The target is a cyclophilin-like domain-containing protein from Flavobacteriales.

Target sequence: MKTTLVLLTTFFSTIIFGQNQSGKIILISSGQLSEYETVTINDINFDLVMNSIHDTIYIQTMEPKFVTKEGYHVGKQFTELPITIQQNLIRYPGWGYFYKLASGWSIAFFEGKTRTDSYPNANSKIKLIFKRK

Starting nanobody, numbered sequentially along the chain: QVQLVESGGGLVQAGGSLRLSCTASGRTSDLKIVAWFRQAPGKERDRVSAILWSGSSTWYHDSVKGRFTISRDNAKNTVYLQMNSLKPEDTAVYYCAANESYFGLRNDLIDYWGQGTQVTVSS

This is the structural model for those sequences.
Amino acid sequence: MKTTLVLLTTFFSTIIFGQNQSGKIILISSGQLSEYETVTINDINFDLVMNSIHDTIYIQTMEPKFVTKEGYHVGKQFTELPITIQQNLIRYPGWGYFYKLASGWSIAFFEGKTRTDSYPNANSKIKLIFKRK
Amino acid sequence: QVQLVESGGGLVQAGGSLRLSCTASGRTSDLKIVAWFRQAPGKERDRVSAILWSGSSTWYHDSVKGRFTISRDNAKNTVYLQMNSLKPEDTAVYYCAANESYFGLRNDLIDYWGQGTQVTVSS
């Protein structure tokens, strides 16, 4: 079991969650407006979107303390990424530039107000790490 | 740059209706989400309703579901808030807000605000 998957599984089954901060809007996943809740897991804040049966369908963090199995974290510089990743970020207007990792987590760059005003460059850093079903 | 202008506020008796309008001008092609907020005296500005700029999805605060309807006129760059069955508790300044991104990473991260329009519901 990969370290990230073990932590996620342990988190949902064995770790006591921090206090839920319900009532916040707006997090769009799959084109639908949704509420999200911020929870604290191992001193890291995550934003969750759950469906009506309380399955997590989207999770994200902006905190550098979270590191994926592949070694990526918020704040990592664009120039520190493998060249294949640097050259293959996917543009999602209104969302950002994304790359999906083998672990299933994605890294995101935000460039300007639209989040995709320009392709990431040498001054860019990972702004978000997220996972969706 | 985008400018948002609200209109349609006023005084109305409880049980009445009002329709607010928010007209966007400037570089509106990058807008993604438009929302209505309201601020009652002595309270924080709170979310009322939101709509994707495309018009394909809406959201309502529980306190207004079934009474308020948000909609968009694609031809006029205008978002409406139809407010029915108004209650004194709906008395507030109503603000139009808009974002050029889909992520609401923070509840108060809004790119553009309107100036607000007063709605007063008398008993």
């Amino acid at each position: 079991m990969k370290t990230t998957l073990v932590l996620l599984t342990t988190f949902f089954s064995t770790i006591i969650f921090g206090q839920n901060q319900s009532g916040k809007i707006i997090l769009i996943s799959s084109g639908q407006l949704s509420e999200y809740e911020t929870v604290t897991i191992n001193d890291i804040n995550f934003d969750l979107v759950m469906n009506s049966i309380h399955d997590t369908i989207y999770i994200q963090t902006m905190e550098p303390k979270f590191v994926t199995k592949e070694g990526y974290h918020v704040g990592k510089q664009f120039t520190e990424l493998p060249i294949t990743i640097q050259q293959n970020l996917i543009r999602y207007p209104g969302w950002g530039y994304f790359y999906k990792l083998a672990s299933g987590w994605s890294i995101a760059f935000f460039e300007g107000k639209t989040r995709t005003d320009s392709y990431p460059n040498a001054n860019s850093k990972i702004k978000l790490i997220f996972k969706r079903k | 740059q985008v400018q948002l202008v609200e209109s349609g506020g006023g005084l109305v008796q409880a049980g009445g209706s009002l329709r607010l309008s928010c007209t966007a001008s400037g570089r509106t092609s990058d807008l993604k989400i438009v929302a209505w907020f309201r601020q009652a005296p002595g309270k924080e500005r709170d979310r009322v309703s939101a709509i994707l700029w495309s018009g394909s999805s809406t959201w309502y605060h529980d306190s207004v579901k079934g009474r308020f309807t948000i909609s968009r006129d694609n031809a006029k760059n205008t978002v409406y808030l139809q407010m029915n069955s108004l209650k004194p508790e709906d008395t507030a300044v109503y603000y139009c807000a808009a974002n050029e991104s889909y992520f609401g990473l923070r509840n108060d991260l809004i790119d553009y605000w309107g100036q607000g329009t007063q709605v007063t519901v008398s008993s």

Every structure and binding verdict here comes from computation rather than experiment.

Round 1 makes Gly104Met/Leu105Gly in the nanobody's CDR3. The Gly104 backbone hydrogen-bonds to target Ile26 and Tyr36, while Leu105 bonds to that tyrosine through its backbone and rests on target Met62. Predicted binding is stronger, and this design becomes the incumbent. Met104 pairs its backbone with target Ile25, and Gly105 grazes target Gly23, Lys24 and Ile25. Framework Arg47 gains a salt bridge to target Glu35, while binder Phe103 leaves target Phe98, Phe110 and Leu128. Moving the flexible glycine probably lets the loop settle differently, though neither swap can be credited alone.

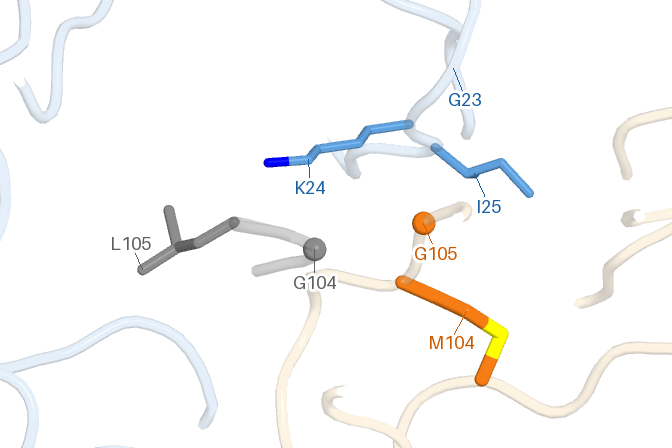
Gly104Met/Leu105Gly beside target Gly23, Lys24 and Ile25, with old side chains in gray (overlaid on the new pose), new ones in orange and target residues in blue. Throughout, dashed lines are the polar contacts of just the one model drawn; the text counts only contacts that most of the models share.

Round 2 tries Leu52Val/Glu100Gln/Ser101Glu. CDR2 Leu52 sits against target Leu27 and Leu33; in CDR3, Glu100 meets target Lys113 and Thr114, and Ser101 meets target Arg115. The variant is far less likely to bind, by the model, and has no reliable placement. Shortening the leucine or removing the charge near the lysine could each contribute.

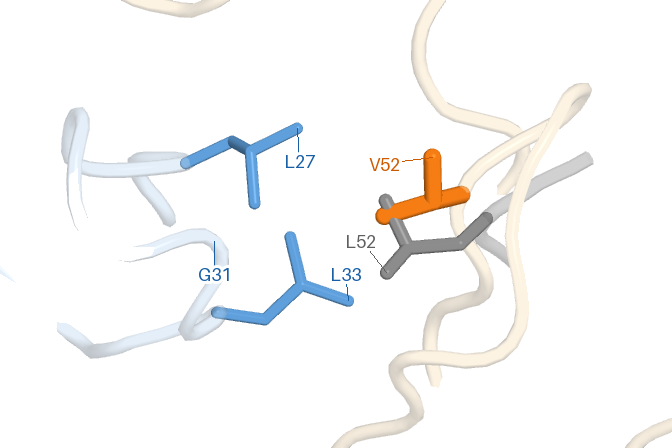
Leu52Val near target Leu27, Gly31 and Leu33.

Round 3 tests Ser57Met in CDR2, where the serine touches target Leu33 and hydrogen-bonds to its backbone. The swap is predicted to be severely damaging, and no trustworthy complex emerges. Methionine lacks the hydroxyl and may be too long to lie this close to the target strand.

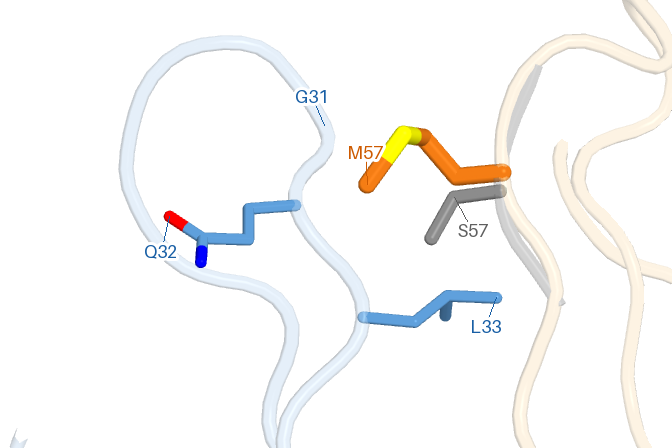
Ser57Met near target Gly31, Gln32 and Leu33.

Round 4 combines Ser57Thr/Asn107Arg, replacing the same serine and a CDR3 asparagine that leans on target Lys24. Predicted binding is weaker. Thr57 still touches target Leu33 but loses the hydrogen bond, and Arg107 finds no lasting partner, although binder Arg106 now reaches target Ile25. Threonine's methyl may misalign its hydroxyl, or the lysine may repel the new arginine.

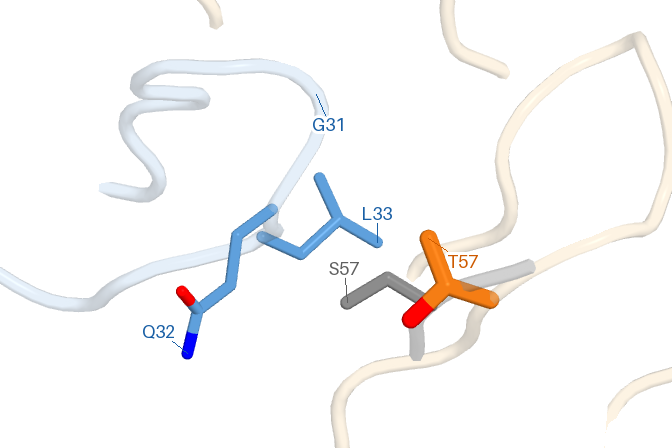
Ser57Thr near target Gly31, Gln32 and Leu33.

Round 5 brings Ser101Val/Tyr102Gln/Asp111Ser to CDR3. Ser101 adjoins target Arg115, and Asp111 adjoins target Lys113. Tyr102 lies against target Leu27, Gly94 and Trp95, pairing its backbone with the leucine and glycine. By the model, binding becomes much less likely, with no dependable pose. Losing the aromatic ring is a plausible cause, but the other swaps cannot be cleared.

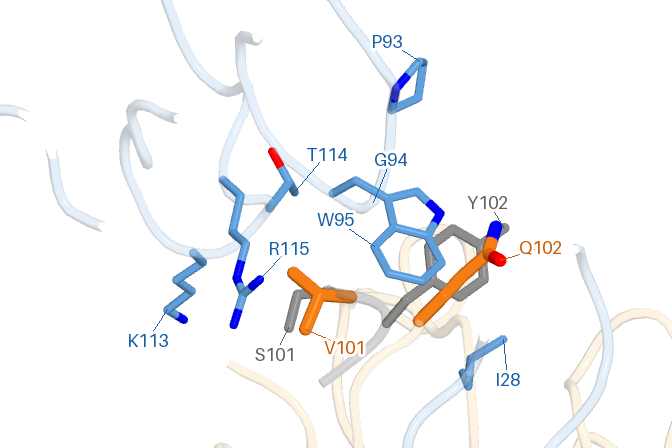
Tyr102Gln and Ser101Val near target Gly94, Trp95 and Arg115.

Round 6 applies Leu52Phe/Ser101Thr/Arg106Thr. Leu52 covers target Leu27 and Leu33, Ser101 touches target Arg115, and CDR3 Arg106 hydrogen-bonds to the backbone of target Ser22 and Gly23. Predicted binding is far weaker, and the nanobody's position is uncertain. A ring may crowd the leucine patch, or threonine may fall short of the arginine's reach.

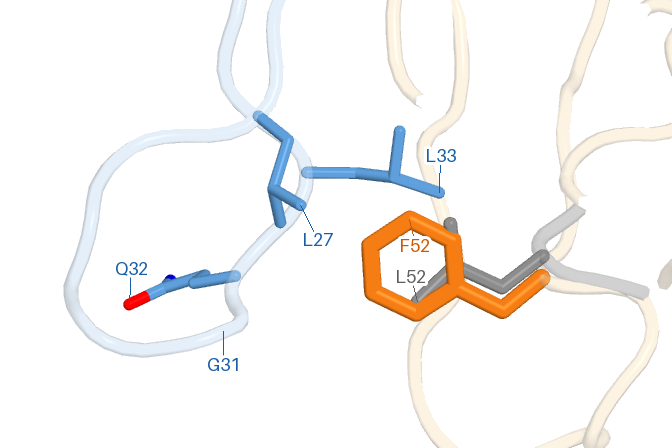
Leu52Phe near target Leu27, Gln32 and Leu33.

Round 7 is Gly105Asn, at the CDR3 glycine that skims target Gly23, Lys24 and Ile25. This is predicted to be damaging. Asn105 does rest on target Lys24, but the loop probably benefits more from glycine's small size and backbone freedom.

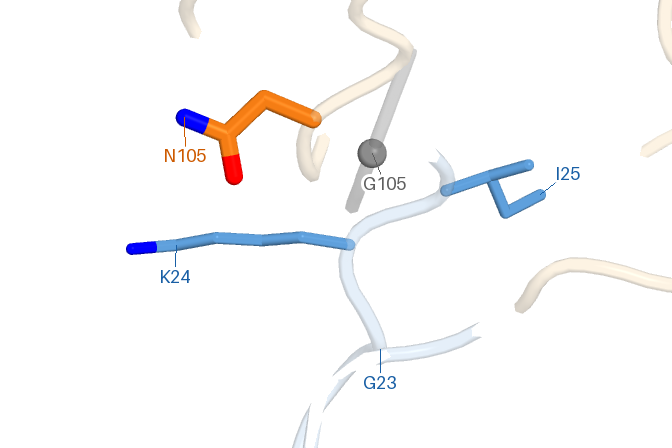
Gly105Asn beside target Gly23, Lys24 and Ile25.

Round 8 introduces Phe103Leu in CDR3, where the ring contacts target Ile26, Trp95 and Arg115. The result is less likely to bind, by the model. Leu103 keeps the isoleucine and arginine but trades the tryptophan for target Tyr36, and binder Arg106 gains contact with target Lys24. Leucine seems to give up aromatic packing without offering a polar interaction in return.

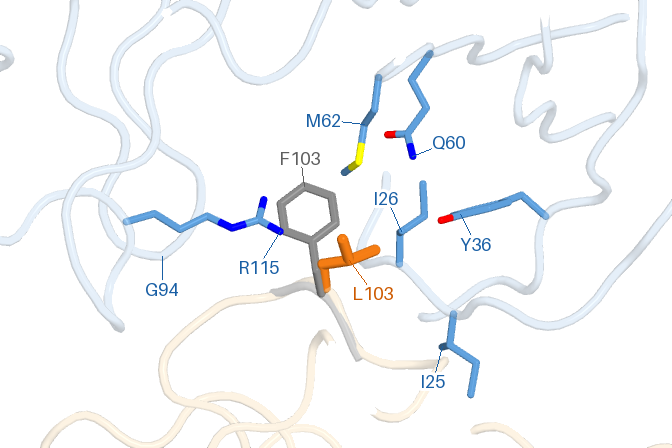
Phe103Leu among target Ile26, Tyr36 and Arg115.

Round 9 takes that phenylalanine, still against target Ile26, Trp95 and Arg115, through Phe103Asn. Predicted binding weakens sharply. Asn103 touches target Leu27 and Arg115, having lost the isoleucine and tryptophan, and a new bond from binder Arg47 to the target Gly23 backbone does not compensate. Asparagine is probably too short to fill the site or reach a hydrogen-bonding partner.

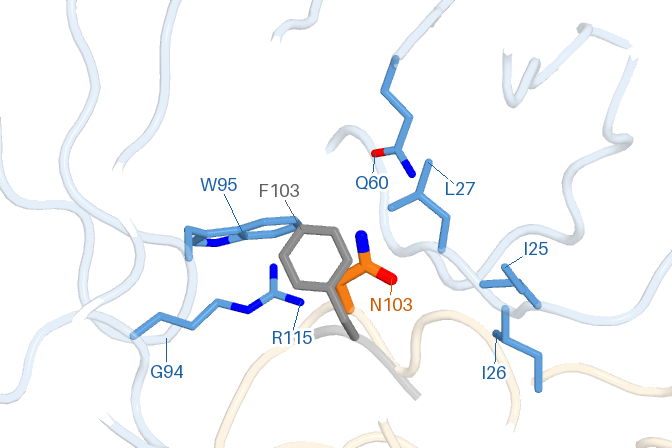
Phe103Asn among target Ile26, Leu27, Trp95 and Arg115.

Round 10 replaces the same ring, with the same contacts, by Phe103Gln. The swap is predicted to be advantageous and joins the incumbent. Gln103 keeps its packing on target Ile26 and Arg115 and hydrogen-bonds to target Gln60 and Arg115. Binder Arg47 again bonds to the target Gly23 backbone. With a methylene more than asparagine, glutamine apparently reaches both the nonpolar and the polar parts of this site.

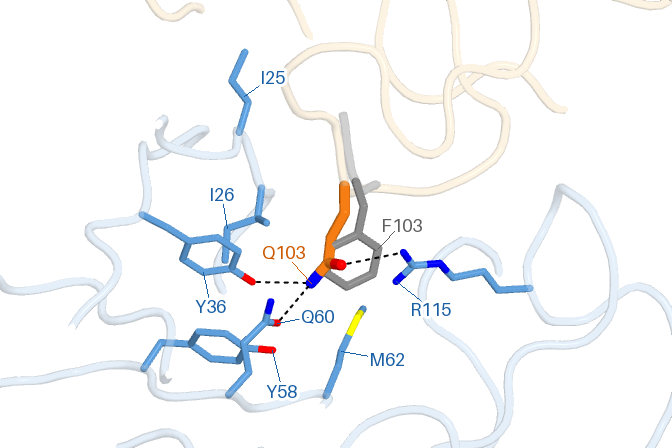
Phe103Gln among target Ile26, Gln60 and Arg115.

Round 11 spans the three loops with Ile33Met/Trp59His/Tyr102Leu. CDR1 Ile33 touches target Leu33, CDR2 Trp59 lies across target Ile25, Ser34 and Glu35, and Tyr102 holds target Leu27, Gly94 and Trp95. The combination is predicted to be highly damaging and yields no convincing pose. Shrinking both aromatics probably removes too much packing surface, though no swap is isolated.

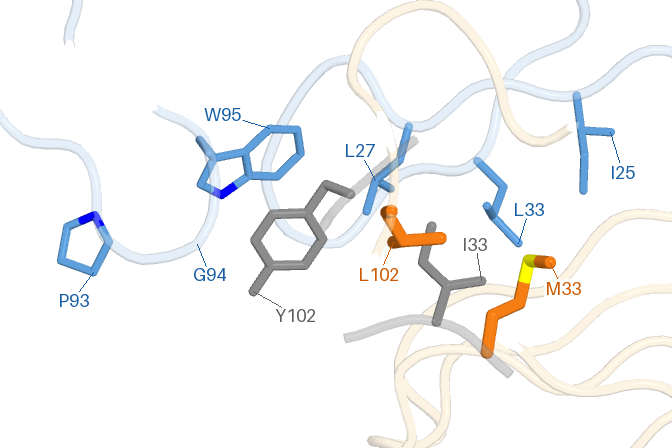
Tyr102Leu and Ile33Met near target Leu27, Leu33, Gly94 and Trp95.

Round 12 examines Asp108Leu, at a CDR3 position with no persistent target contact. Predicted binding is weaker. Leu108 only brushes target Arg115, so contacts explain little. A negative charge may be useful near this basic part of the target.

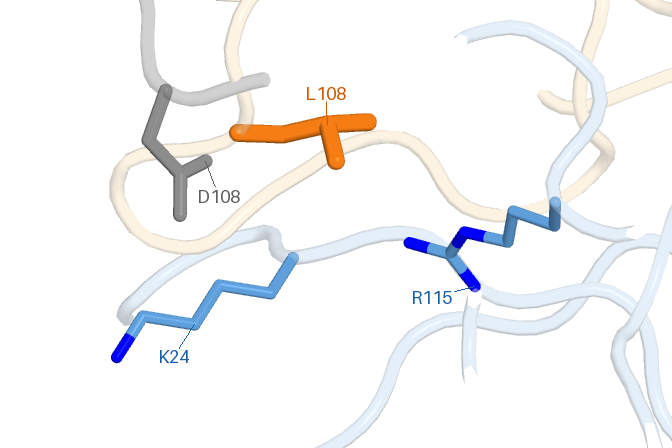
Asp108Leu with target Lys24 and Arg115.

Round 13 makes Tyr112Pro in CDR3, where the tyrosine lightly touches target Lys113. The model rates this design much less likely to bind. Pro112 has no stable contact and the nanobody shifts, losing the Arg47 salt bridge to target Glu35, Asp30 on target Thr114, and Trp59 on target Ser34. Binder Trp59 now reaches target Gly23, and binder Met104 reaches target Tyr58 and Trp95. Proline may distort the base of the loop.

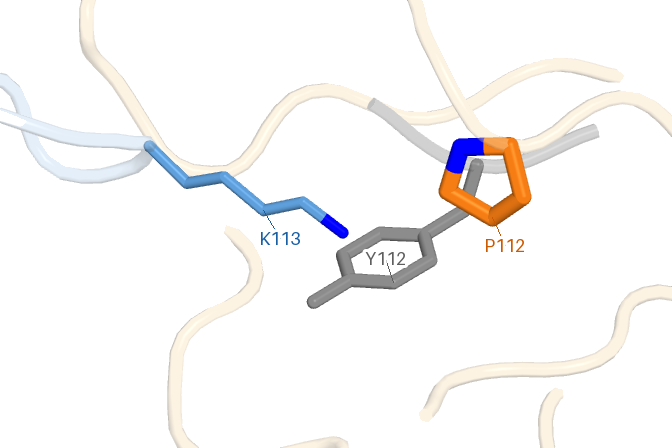
Tyr112Pro beside target Lys113.

Round 14 groups Ser54Asp/Asn107Leu/Asp108Glu, the first in CDR2 and the others in CDR3. None of the old residues holds a steady target contact in the incumbent. Binding is more likely, by the model, and all three swaps carry forward. The new residues also stay clear of the target, while binder Arg47 loses its bond to target Gly23 and binder Gln103 no longer packs on target Arg115. Contacts do not explain the gain; added negative charge or a different loop shape might.

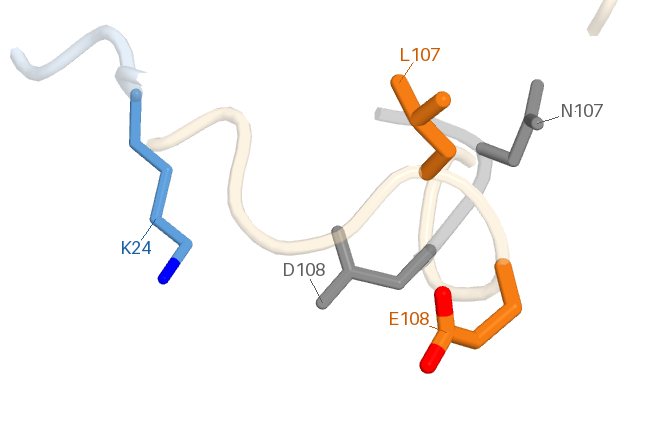
Asn107Leu and Asp108Glu with target Lys24.

Round 15 tries Glu100Tyr/Gln103Phe/Met104Gly in CDR3. Glu100 meets target Lys113 and Thr114, Gln103 now rests on target Ile26 and Tyr36, and Met104 pairs its backbone with target Ile25. Predicted binding is much weaker. The pose moves, with Tyr100 keeping the old partners, Phe103 entering a nonpolar cluster that includes target Trp95, Phe98, Phe110 and Leu128, and Gly104 bonding to target Leu27 and Gln60. Binder Arg106 gains a salt bridge to target Asp47, but binder Tyr102 loses its backbone pairing with target Leu27, and binder Asp111 leaves target Lys113. Burying the ring apparently does not repay the changed alignment, though the swaps' effects cannot be separated.

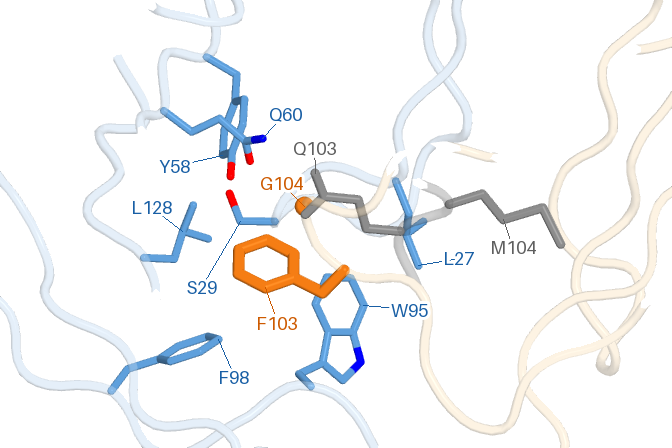
Gln103Phe and Met104Gly near target Leu27, Gln60, Trp95 and Phe98.

The best design overall comes from round 14 and carries Ser54Asp/Phe103Gln/Gly104Met/Leu105Gly/Asn107Leu/Asp108Glu. Its predicted binding is far stronger than the starting nanobody's, and its interface is modelled with confidence.

Final sequence: QVQLVESGGGLVQAGGSLRLSCTASGRTSDLKIVAWFRQAPGKERDRVSAILWDGSSTWYHDSVKGRFTISRDNAKNTVYLQMNSLKPEDTAVYYCAANESYQMGRLELIDYWGQGTQVTVSS

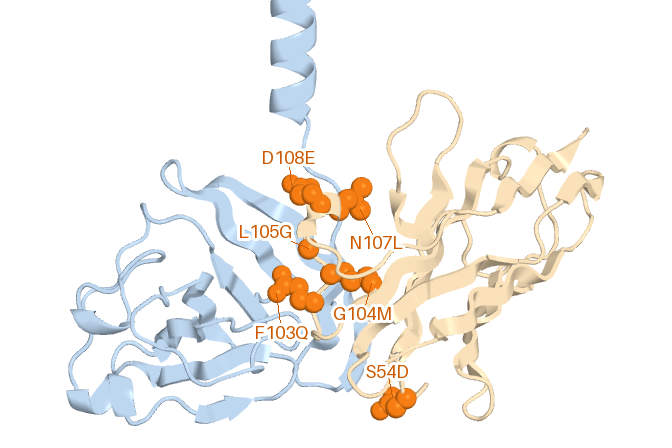
The whole complex, with the target in pale blue, the binder in pale orange and side chains changed from the start as orange spheres.

The predictions favor a CDR3 that pairs its backbone with the target, through binder Met104 at target Ile25 and binder Tyr102 at target Leu27 and Gly94. Single swaps give the clearest side-chain preferences. Binder position 103 favors glutamine, long enough to pack and polar at its tip, although its hydrogen bonds do not persist in the best design. Position 105 favors glycine, position 57 a small serine bonded to the target Leu33 backbone, and position 108 apparently an acid.

The remaining support is less directly tested. The favored designs keep binder Ile33 and Leu52 on target Leu33, aromatic Trp59 and Tyr102 over target Ile25 and Trp95 respectively, and framework Arg47 paired with target Glu35. They also keep acidic Asp30, Glu100 and Asp111 and small Ser101 along the target's Lys113 to Arg115 loop. The predictions disfavor methionine at binder position 57, leucine or asparagine at 103, leucine at 108 and proline at 112, and they do not reward extra hydrophobic burial that comes with a shifted CDR3 alignment.